The starting design here is a nanobody (VHH) docked against a plasmid stabilization protein from unclassified Opitutaceae, and the chain shown for the target may be only one domain of it. Everything below, structures and outcomes alike, comes from computation on modelled interfaces; nothing has been measured at the bench.

Target sequence: MPPGYDFSLSSKAIRSLLGASTRWRRMTMDAIEQLAGNPFAEADLKESSSEGRTYPVVVRENIIITYWVDHGARIVHVMLIEFVKD

Starting nanobody sequence: QVQLQESGGGLVQAGGSLRLSCATSTHISSLHAMAWFRQAPGKEREFVAVLRMELGLTDYANSVKNRFTISRDNAKNTVYLQMNSLKPEDTAVYYCAATKKVSRVHKVEDYDNWGQGTQVTVSS

Here is the predicted structure of the unmutated complex.
Amino acid sequence: MPPGYDFSLSSKAIRSLLGASTRWRRMTMDAIEQLAGNPFAEADLKESSSEGRTYPVVVRENIIITYWVDHGARIVHVMLIEFVKD
Amino acid sequence: QVQLQESGGGLVQAGGSLRLSCATSTHISSLHAMAWFRQAPGKEREFVAVLRMELGLTDYANSVKNRFTISRDNAKNTVYLQMNSLKPEDTAVYYCAATKKVSRVHKVEDYDNWGQGTQVTVSS
Repeated sequence: MPPGYDFSLSSKAIRSLLGASTRWRRMTMDAIEQLAGNPFAEADLKESSSEGRTYPVVVRENIIITYWVDHGARIVHVMLIEFVKD
Repeated sequence: QVQLQESGGGLVQAGGSLRLSCATSTHISSLHAMAWFRQAPGKEREFVAVLRMELGLTDYANSVKNRFTISRDNAKNTVYLQMNSLKPEDTAVYYCAATKKVSRVHKVEDYDNWGQGTQVTVSS
């Protein structure tokens, strides 16, 4: 059984989860666990900060997750969780 | 509604540079994203670059990566598009777009505020 990575949540990501419905929170946690379980998978998009750090972005239904993978620590760092509003 | 005004377009030779500006009527920090799109004659409006405000993250169309840079000046409520190594294929009307809604930010449908556009013409 291949080992996955752990994950971390930024303060902003935690606040988004606390404000979400139970359904959205569960879906988001499932998505985060899938990311940590497959840390080499290609993201849907890549975005960059002004300092040049690249942040993979995955979109699952109405959930947008911005993260980066710390291969040295074997952690997926979730920086931002956003819910698309219609 | 957010009012957007582009400036900085013009005629430039291939290999040259231009900087476009998009001034807004609101604090750009209150927006979810601002983006540049372009439309060449007879073609659909296409994504060029986006800035997502929360973390200051950027993304670009493959055709402009490493040549164009989107940036912002919060004090001036302005977003810029620095266009380097311009090619004739970059000739188009460039539109600034903005949204307050959380969205995927890469498609025309994601934006509900648009400028009138500024013409960029790149001669060979």

Numbering simply runs along each chain as shown, so it won't match the usual antibody schemes. In the starting model, the second and third CDR loops do most of the work, lying across a strand-rich face of the target. From CDR2, the binder's R52 forms salt bridges with the target's E47 and E82 and hydrogen-bonds to T66. E54 pairs with K12, L55 rests on L80, L57 covers the stretch E47 to S49 plus Y55, and T58 hydrogen-bonds to the backbone of S48. From CDR3, V102 covers E82, F83 and V84, R104 reaches the backbone of E61, and H106 sits on L45. So the target offers two acidic side chains, one lysine and several greasy patches between them. Each variant below is compared with the parent, meaning the best design so far.

The first variant carries two CDR2 substitutions, E54R and L57T. In the parent, E54 makes a salt bridge with the target's K12 and also touches L80, while L57 lies over E47, S48, S49 and Y55. The pair ranks worse in the predictions, so the starting design remains the parent. The model gives no dependable placement for either new side chain. A plausible reason is that R54 would bring a positive charge towards the already positive K12, but L57T came along with it and the two effects can't be separated.

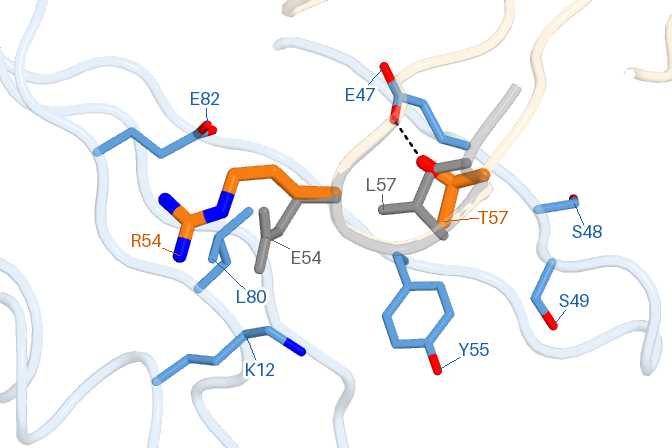
Close-up of E54R and L57T, with the old side chains in gray, the new ones in orange and the target's residues, including K12, E47, Y55 and L80, in blue. Throughout, dashed lines are the polar contacts of just the one model drawn; the description keeps to bonds found in a majority of the models.

Next is H32K in CDR1. The parent's H32 only grazes the target's E82. Predicted affinity is lower with the lysine, and the parent stays put. No reliable pose comes with it, and the contacts don't explain the loss: on charge alone, a lysine near a glutamate ought to be welcome.

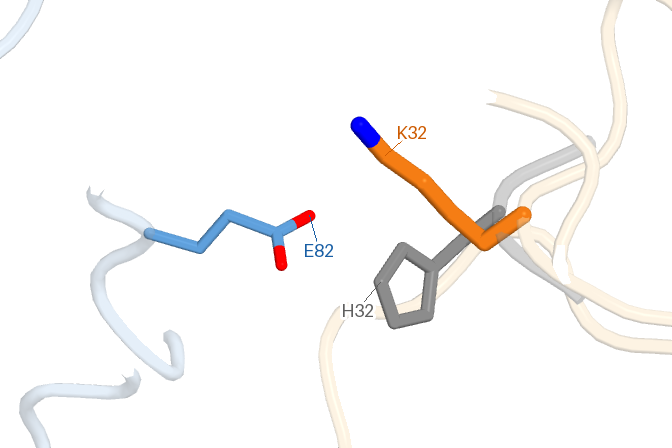
Close-up of H32K beside the target's E82.

The next variant pairs L57F with T58I. L57 covers E47, S48, S49 and Y55 on the target. Its neighbour T58 bonds to S48 twice, once backbone to backbone and once from its side chain to the S48 backbone. Computed binding goes down, and the substitutions aren't kept. The new side chains can't be placed with confidence. Isoleucine has no hydroxyl, so the side-chain hydrogen bond to S48 can't form, which may be part of the cost; how much belongs to L57F is open at this point.

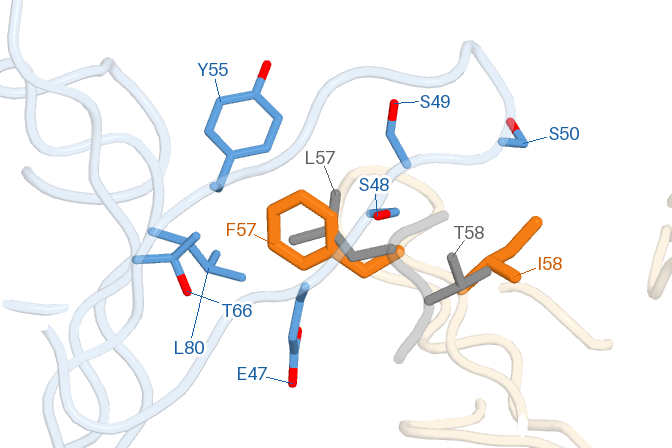
Close-up of L57F and T58I, with target residues including E47, S48, S49 and Y55.

H106R changes a CDR3 residue that, in the parent, rests on the target's L45. This one is predicted to be neutral, ranking about level with the parent, which is retained. R106 still lies against L45, so the contact is much the same as before. The added charge finds no listed partner, which probably explains why it buys nothing.

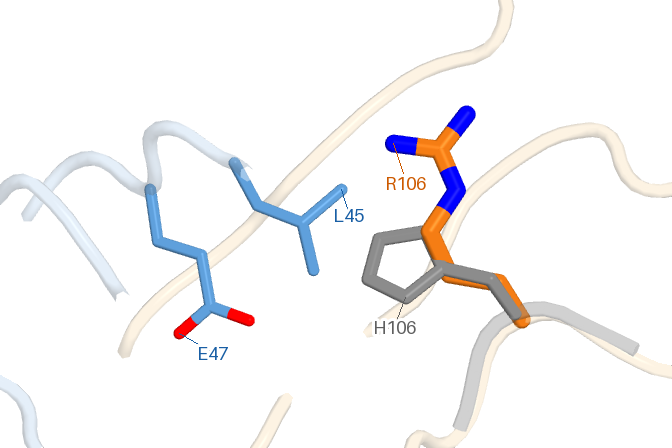
Close-up of H106R near the target's L45 and E47.

With L55F, the substitution falls on a CDR2 leucine that sits against the target's L80. The variant ranks worse by prediction, and the parent is unchanged. There is no trustworthy pose for F55. Both residues are hydrophobic, so the likelier problem is shape: the phenyl ring is bulkier and may not fit where leucine does.

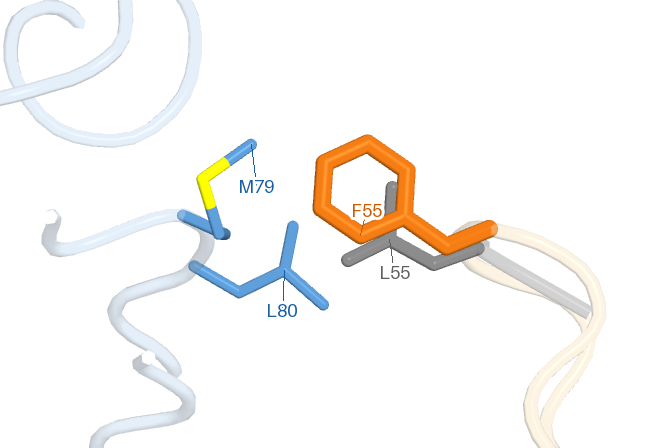
Close-up of L55F, with the target's M79 and L80.

V102G strips a CDR3 side chain back to a hydrogen. V102 covers the target's E82, F83 and V84, and its backbone also hydrogen-bonds with that of K85. The substitution is predicted to be deleterious, and V102 stays. The model doesn't settle on a position for the glycine. Glycine has no side chain to cover those three residues, which is probably enough to account for the drop.

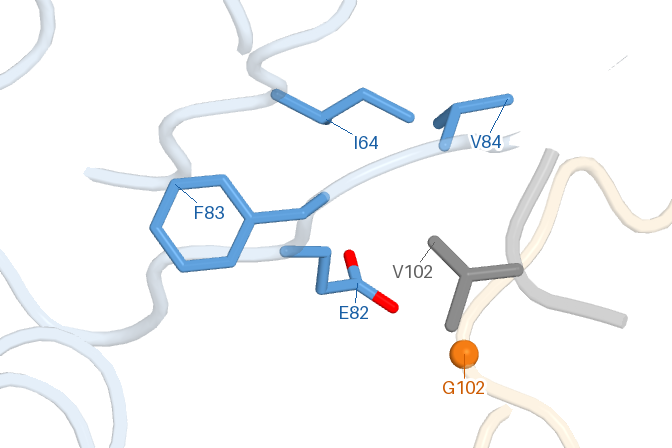
Close-up of V102G, with the target's I64, E82, F83 and V84.

L55S returns to the leucine that sits on L80, this time making it small and polar. Computed binding falls, so the parent carries on as it was. Again the pose can't be trusted. Serine offers very little greasy surface to a leucine partner, and that is the probable cost.

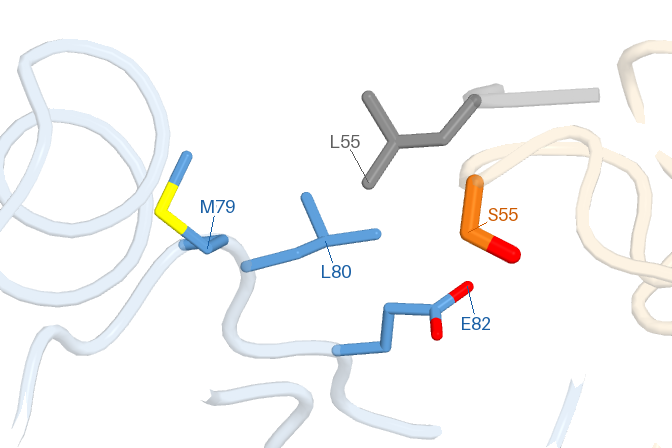
Close-up of L55S, with the target's M79, L80 and E82.

L55V keeps the same position hydrophobic but shortens the side chain that meets L80. Predicted affinity is lower here too, and L55 is retained. No dependable placement emerges for V55. Valine is greasy enough, so its shorter reach is the more likely fault.

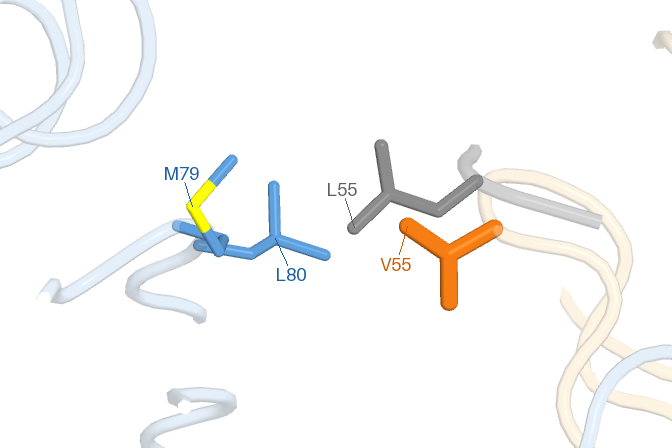
Close-up of L55V, with the target's M79 and L80.

L57F now appears alone, without T58I. The leucine it replaces spreads over E47, S48, S49 and Y55. The variant ranks worse in the predictions and isn't carried forward. F57 gets no confident position. This tells us that L57F is unfavorable by itself, so the earlier double variant needn't owe its loss to T58I. The bulk of the ring is a reasonable suspect, given that phenylalanine is no less hydrophobic in character.

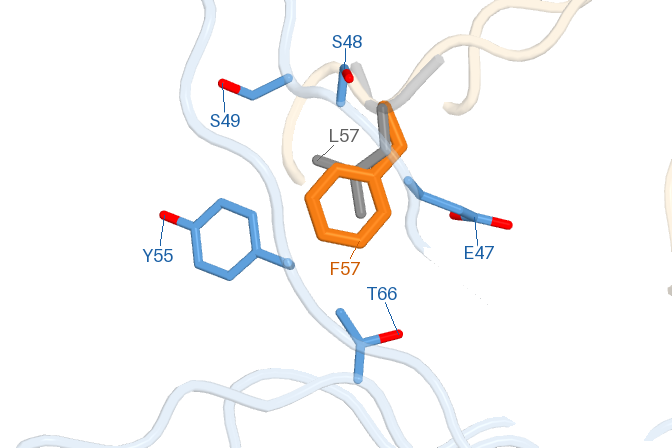
Close-up of L57F alone, with target residues including E47, S48, S49 and Y55.

H32Y goes back to CDR1, where H32 makes only slight contact with the target's E82. Predicted affinity is far higher, and this variant becomes the new parent. Y32 now both hydrogen-bonds to E82 and lies against it. Tyrosine combines a broad aromatic face with a hydroxyl, so it can plausibly do both jobs where histidine did little of either.

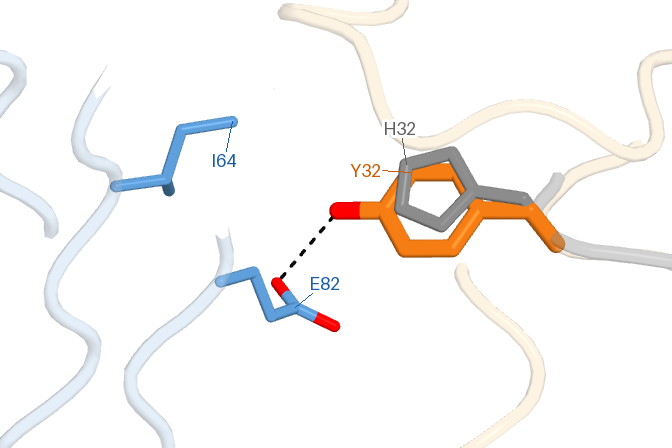
Close-up of H32Y, with the target's I64 and E82.

Y32R tests an arginine in place of that new tyrosine, which holds E82 through a hydrogen bond and close contact. The result is predicted to be neutral, about level with the parent, so Y32 is kept. R32 forms a salt bridge with E82 instead. Elsewhere, V102 gains contact with I64 and R104 with L45, while R104 loses its hydrogen bond to the E61 backbone. The likely reading is that one good way of engaging an acid has been swapped for another. It also makes the earlier lysine result harder to blame on positive charge as such.

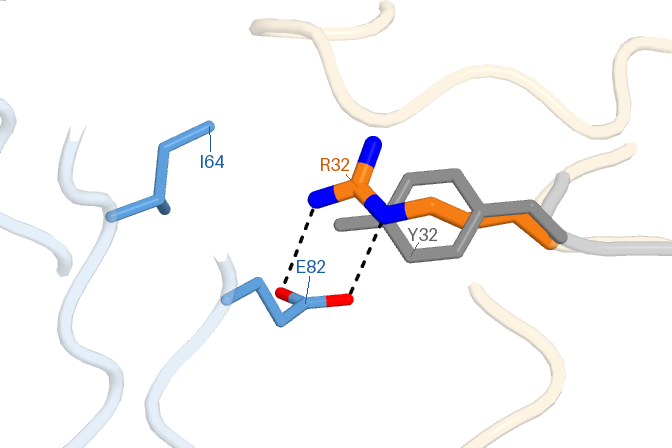
Close-up of Y32R, with the target's I64 and E82.

E54Q and L57S arrive together. In the parent, E54 has its salt bridge with K12 and a contact with L80, and L57 covers E47, S49 and Y55. Computed binding goes down, and neither substitution is adopted. Q54 keeps L80 but loses K12; S57 stays by E47, with a hydrogen bond to it, but no longer covers S49 or Y55. Some contacts appear nearby, such as L55 against the target's Y55 and R104 to N62, while R52 loses its bond to T66 and D59 ends up close to E47, a like charge. The lost charge pairing and lost greasy cover are both plausible causes, and this variant can't apportion them.

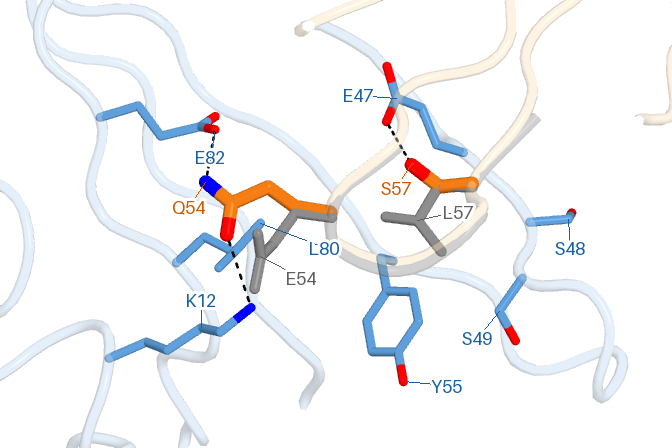
Close-up of E54Q and L57S, with target residues including K12, E47, S49, Y55 and L80.

The next variant combines R52H with H106K. R52 is the CDR2 arginine bridging E47 and E82 and bonding to T66; H106 rests on L45. Predicted affinity is far lower, and the parent stands. Neither new residue has a reliable pose. Histidine is shorter than arginine and mostly uncharged at neutral pH, so losing the double salt bridge is the likely culprit, though H106K hasn't been tested separately.

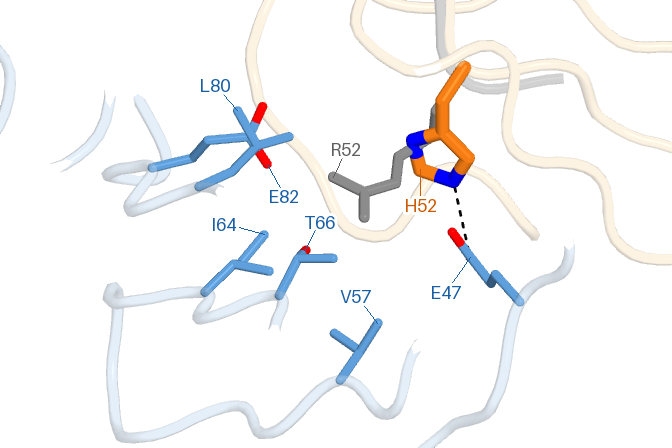
Close-up of R52H, with target residues including E47, T66 and E82.

S103G and R104I sit side by side in CDR3. S103 only skims the target's I64 and V84, and R104's side chain hydrogen-bonds to the backbone of E61. The pair ranks better by prediction and becomes the new parent. G103 still skims I64 and V84, and I104 gives up the E61 bond for light contact with L45, V59 and I64. Those three are all hydrophobic, so isoleucine probably suits the spot better than a charged side chain, but the share due to S103G is unknown.

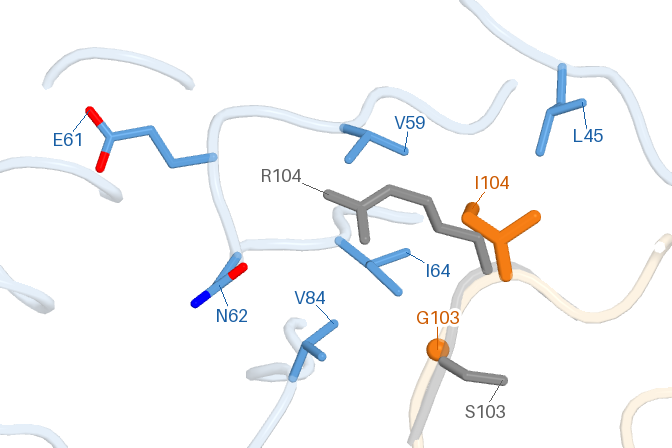
Close-up of S103G and R104I, with target residues including L45, V59, E61 and I64.

L55M tries another hydrophobic residue where the binder's leucine meets L80. It is predicted to be neutral, with a ranking about equal to the parent's, so L55 remains. M55 touches the target's Y55 and M79 as well as L80. Methionine is about as long as leucine and flexible, which may be why it is tolerated; the extra contacts bring no visible gain.

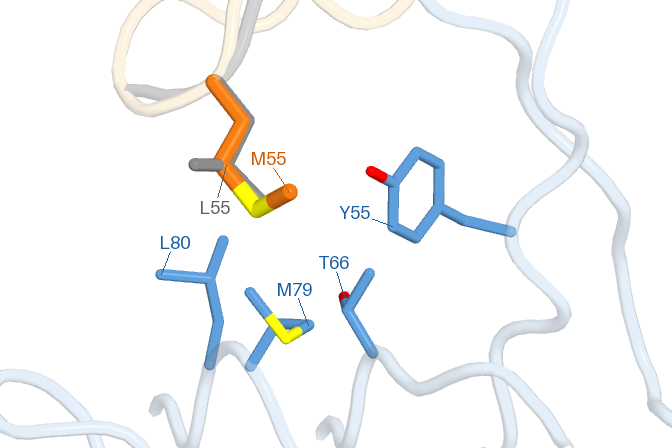
Close-up of L55M, with the target's Y55, T66, M79 and L80.

R52I comes with D59Y. R52 holds E47, E82 and T66 as before, while D59 just brushes K46 and E47. Computed binding drops by a large margin, and the parent is kept. No trustworthy pose is available for either residue. Isoleucine can't form a salt bridge at all, so the two glutamates would lose their partner; what D59Y adds or subtracts is unresolved.

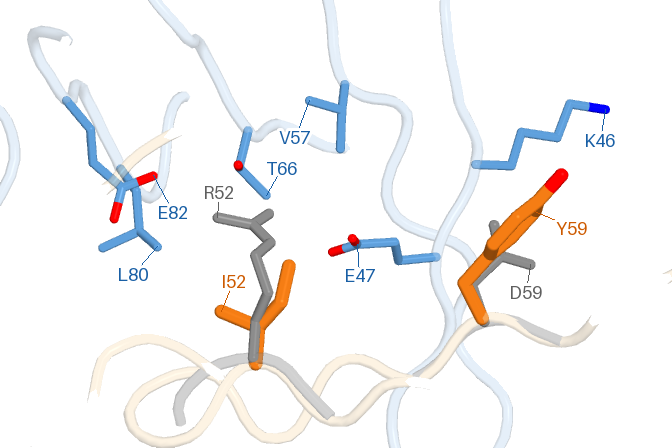
Close-up of R52I and D59Y, laid onto the earlier design's pose, with target residues including K46, E47, T66 and E82.

H106R is tried again, now on a parent that carries Y32, G103 and I104. H106 still sits on L45. This time the substitution is predicted to be beneficial, and the variant takes over as parent. R106 now makes a salt bridge with E47, a contact it lacked in the first attempt. With I104 in place of an arginine two residues away, there may be less positive charge competing for the same region, though that is only an inference.

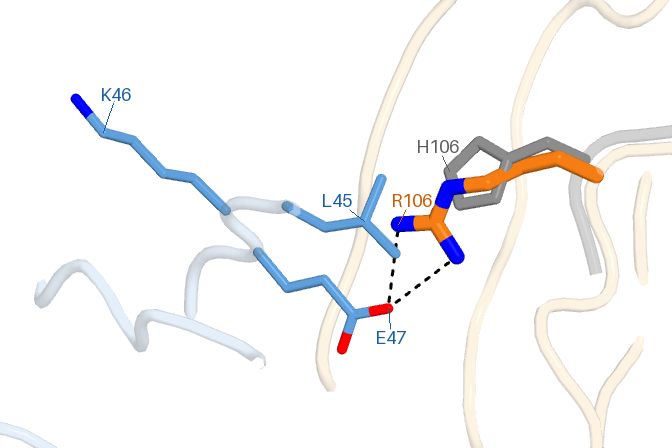
Close-up of H106R on the later parent, with the target's L45, K46 and E47.

E54M is combined with R106H. E54 touches K12 and L80, with no salt bridge listed in this parent, and R106 holds E47. The variant ranks worse in the predictions, and the parent is unchanged. M54 keeps both neighbours, while H106 falls back onto L45 and the E47 salt bridge disappears. Since R106H simply undoes the previous gain, it could explain the loss alone; whether E54M helps or hurts can't be told.

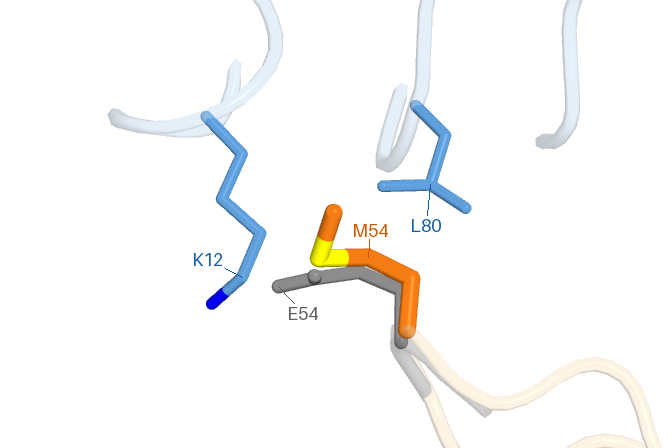
Close-up of E54M, with the target's K12 and L80.

That leaves the parent as the best design overall. It differs from the start by H32Y, S103G, R104I and H106R, and its predicted affinity is far higher than the starting design's, with a confidently modelled interface. Whether it really binds is unknown.

Best design sequence: QVQLQESGGGLVQAGGSLRLSCATSTHISSLYAMAWFRQAPGKEREFVAVLRMELGLTDYANSVKNRFTISRDNAKNTVYLQMNSLKPEDTAVYYCAATKKVGIVRKVEDYDNWGQGTQVTVSS

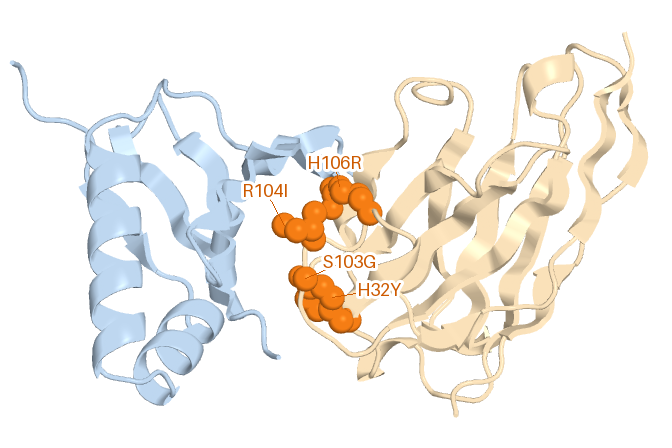
The whole final complex, with the target in pale blue, the binder in pale orange and the side chains that differ from the start as orange spheres.

So what does this target want from a binder? The predictions favor answering its two glutamates first. R52 spans E47 and E82, and both variants that removed it fell far behind, though each carried a second substitution. At position 32, next to E82, tyrosine and arginine come out about equal, while histidine and lysine do worse, so positive charge alone isn't a reliable guide. At 106, arginine helps once it reaches E47, which it does only in the later parent; the same substitution was neutral earlier.

Between the charges, the predictions favor fitted hydrophobic side chains. Position 55 wants leucine or methionine against L80, and phenylalanine, valine and serine all lose. Position 57 is best left as leucine: phenylalanine is worse by itself, and threonine and serine lose in company with changes at 54. V102 needs its side chain, since glycine there is unfavorable. Isoleucine at 104 suits the patch around V59, with the caveat that it arrived with G103.

Two positions deserve more caution. E54 lies by K12, and an acid makes sense there, but every replacement came with another substitution. T58 bonds to S48, and its only replacement was paired with L57F. Keeping both is the safer bet. What to avoid, on these predictions, is giving up R52, putting bulky rings at 55 or 57, or trimming the greasy contacts at 55 and 102.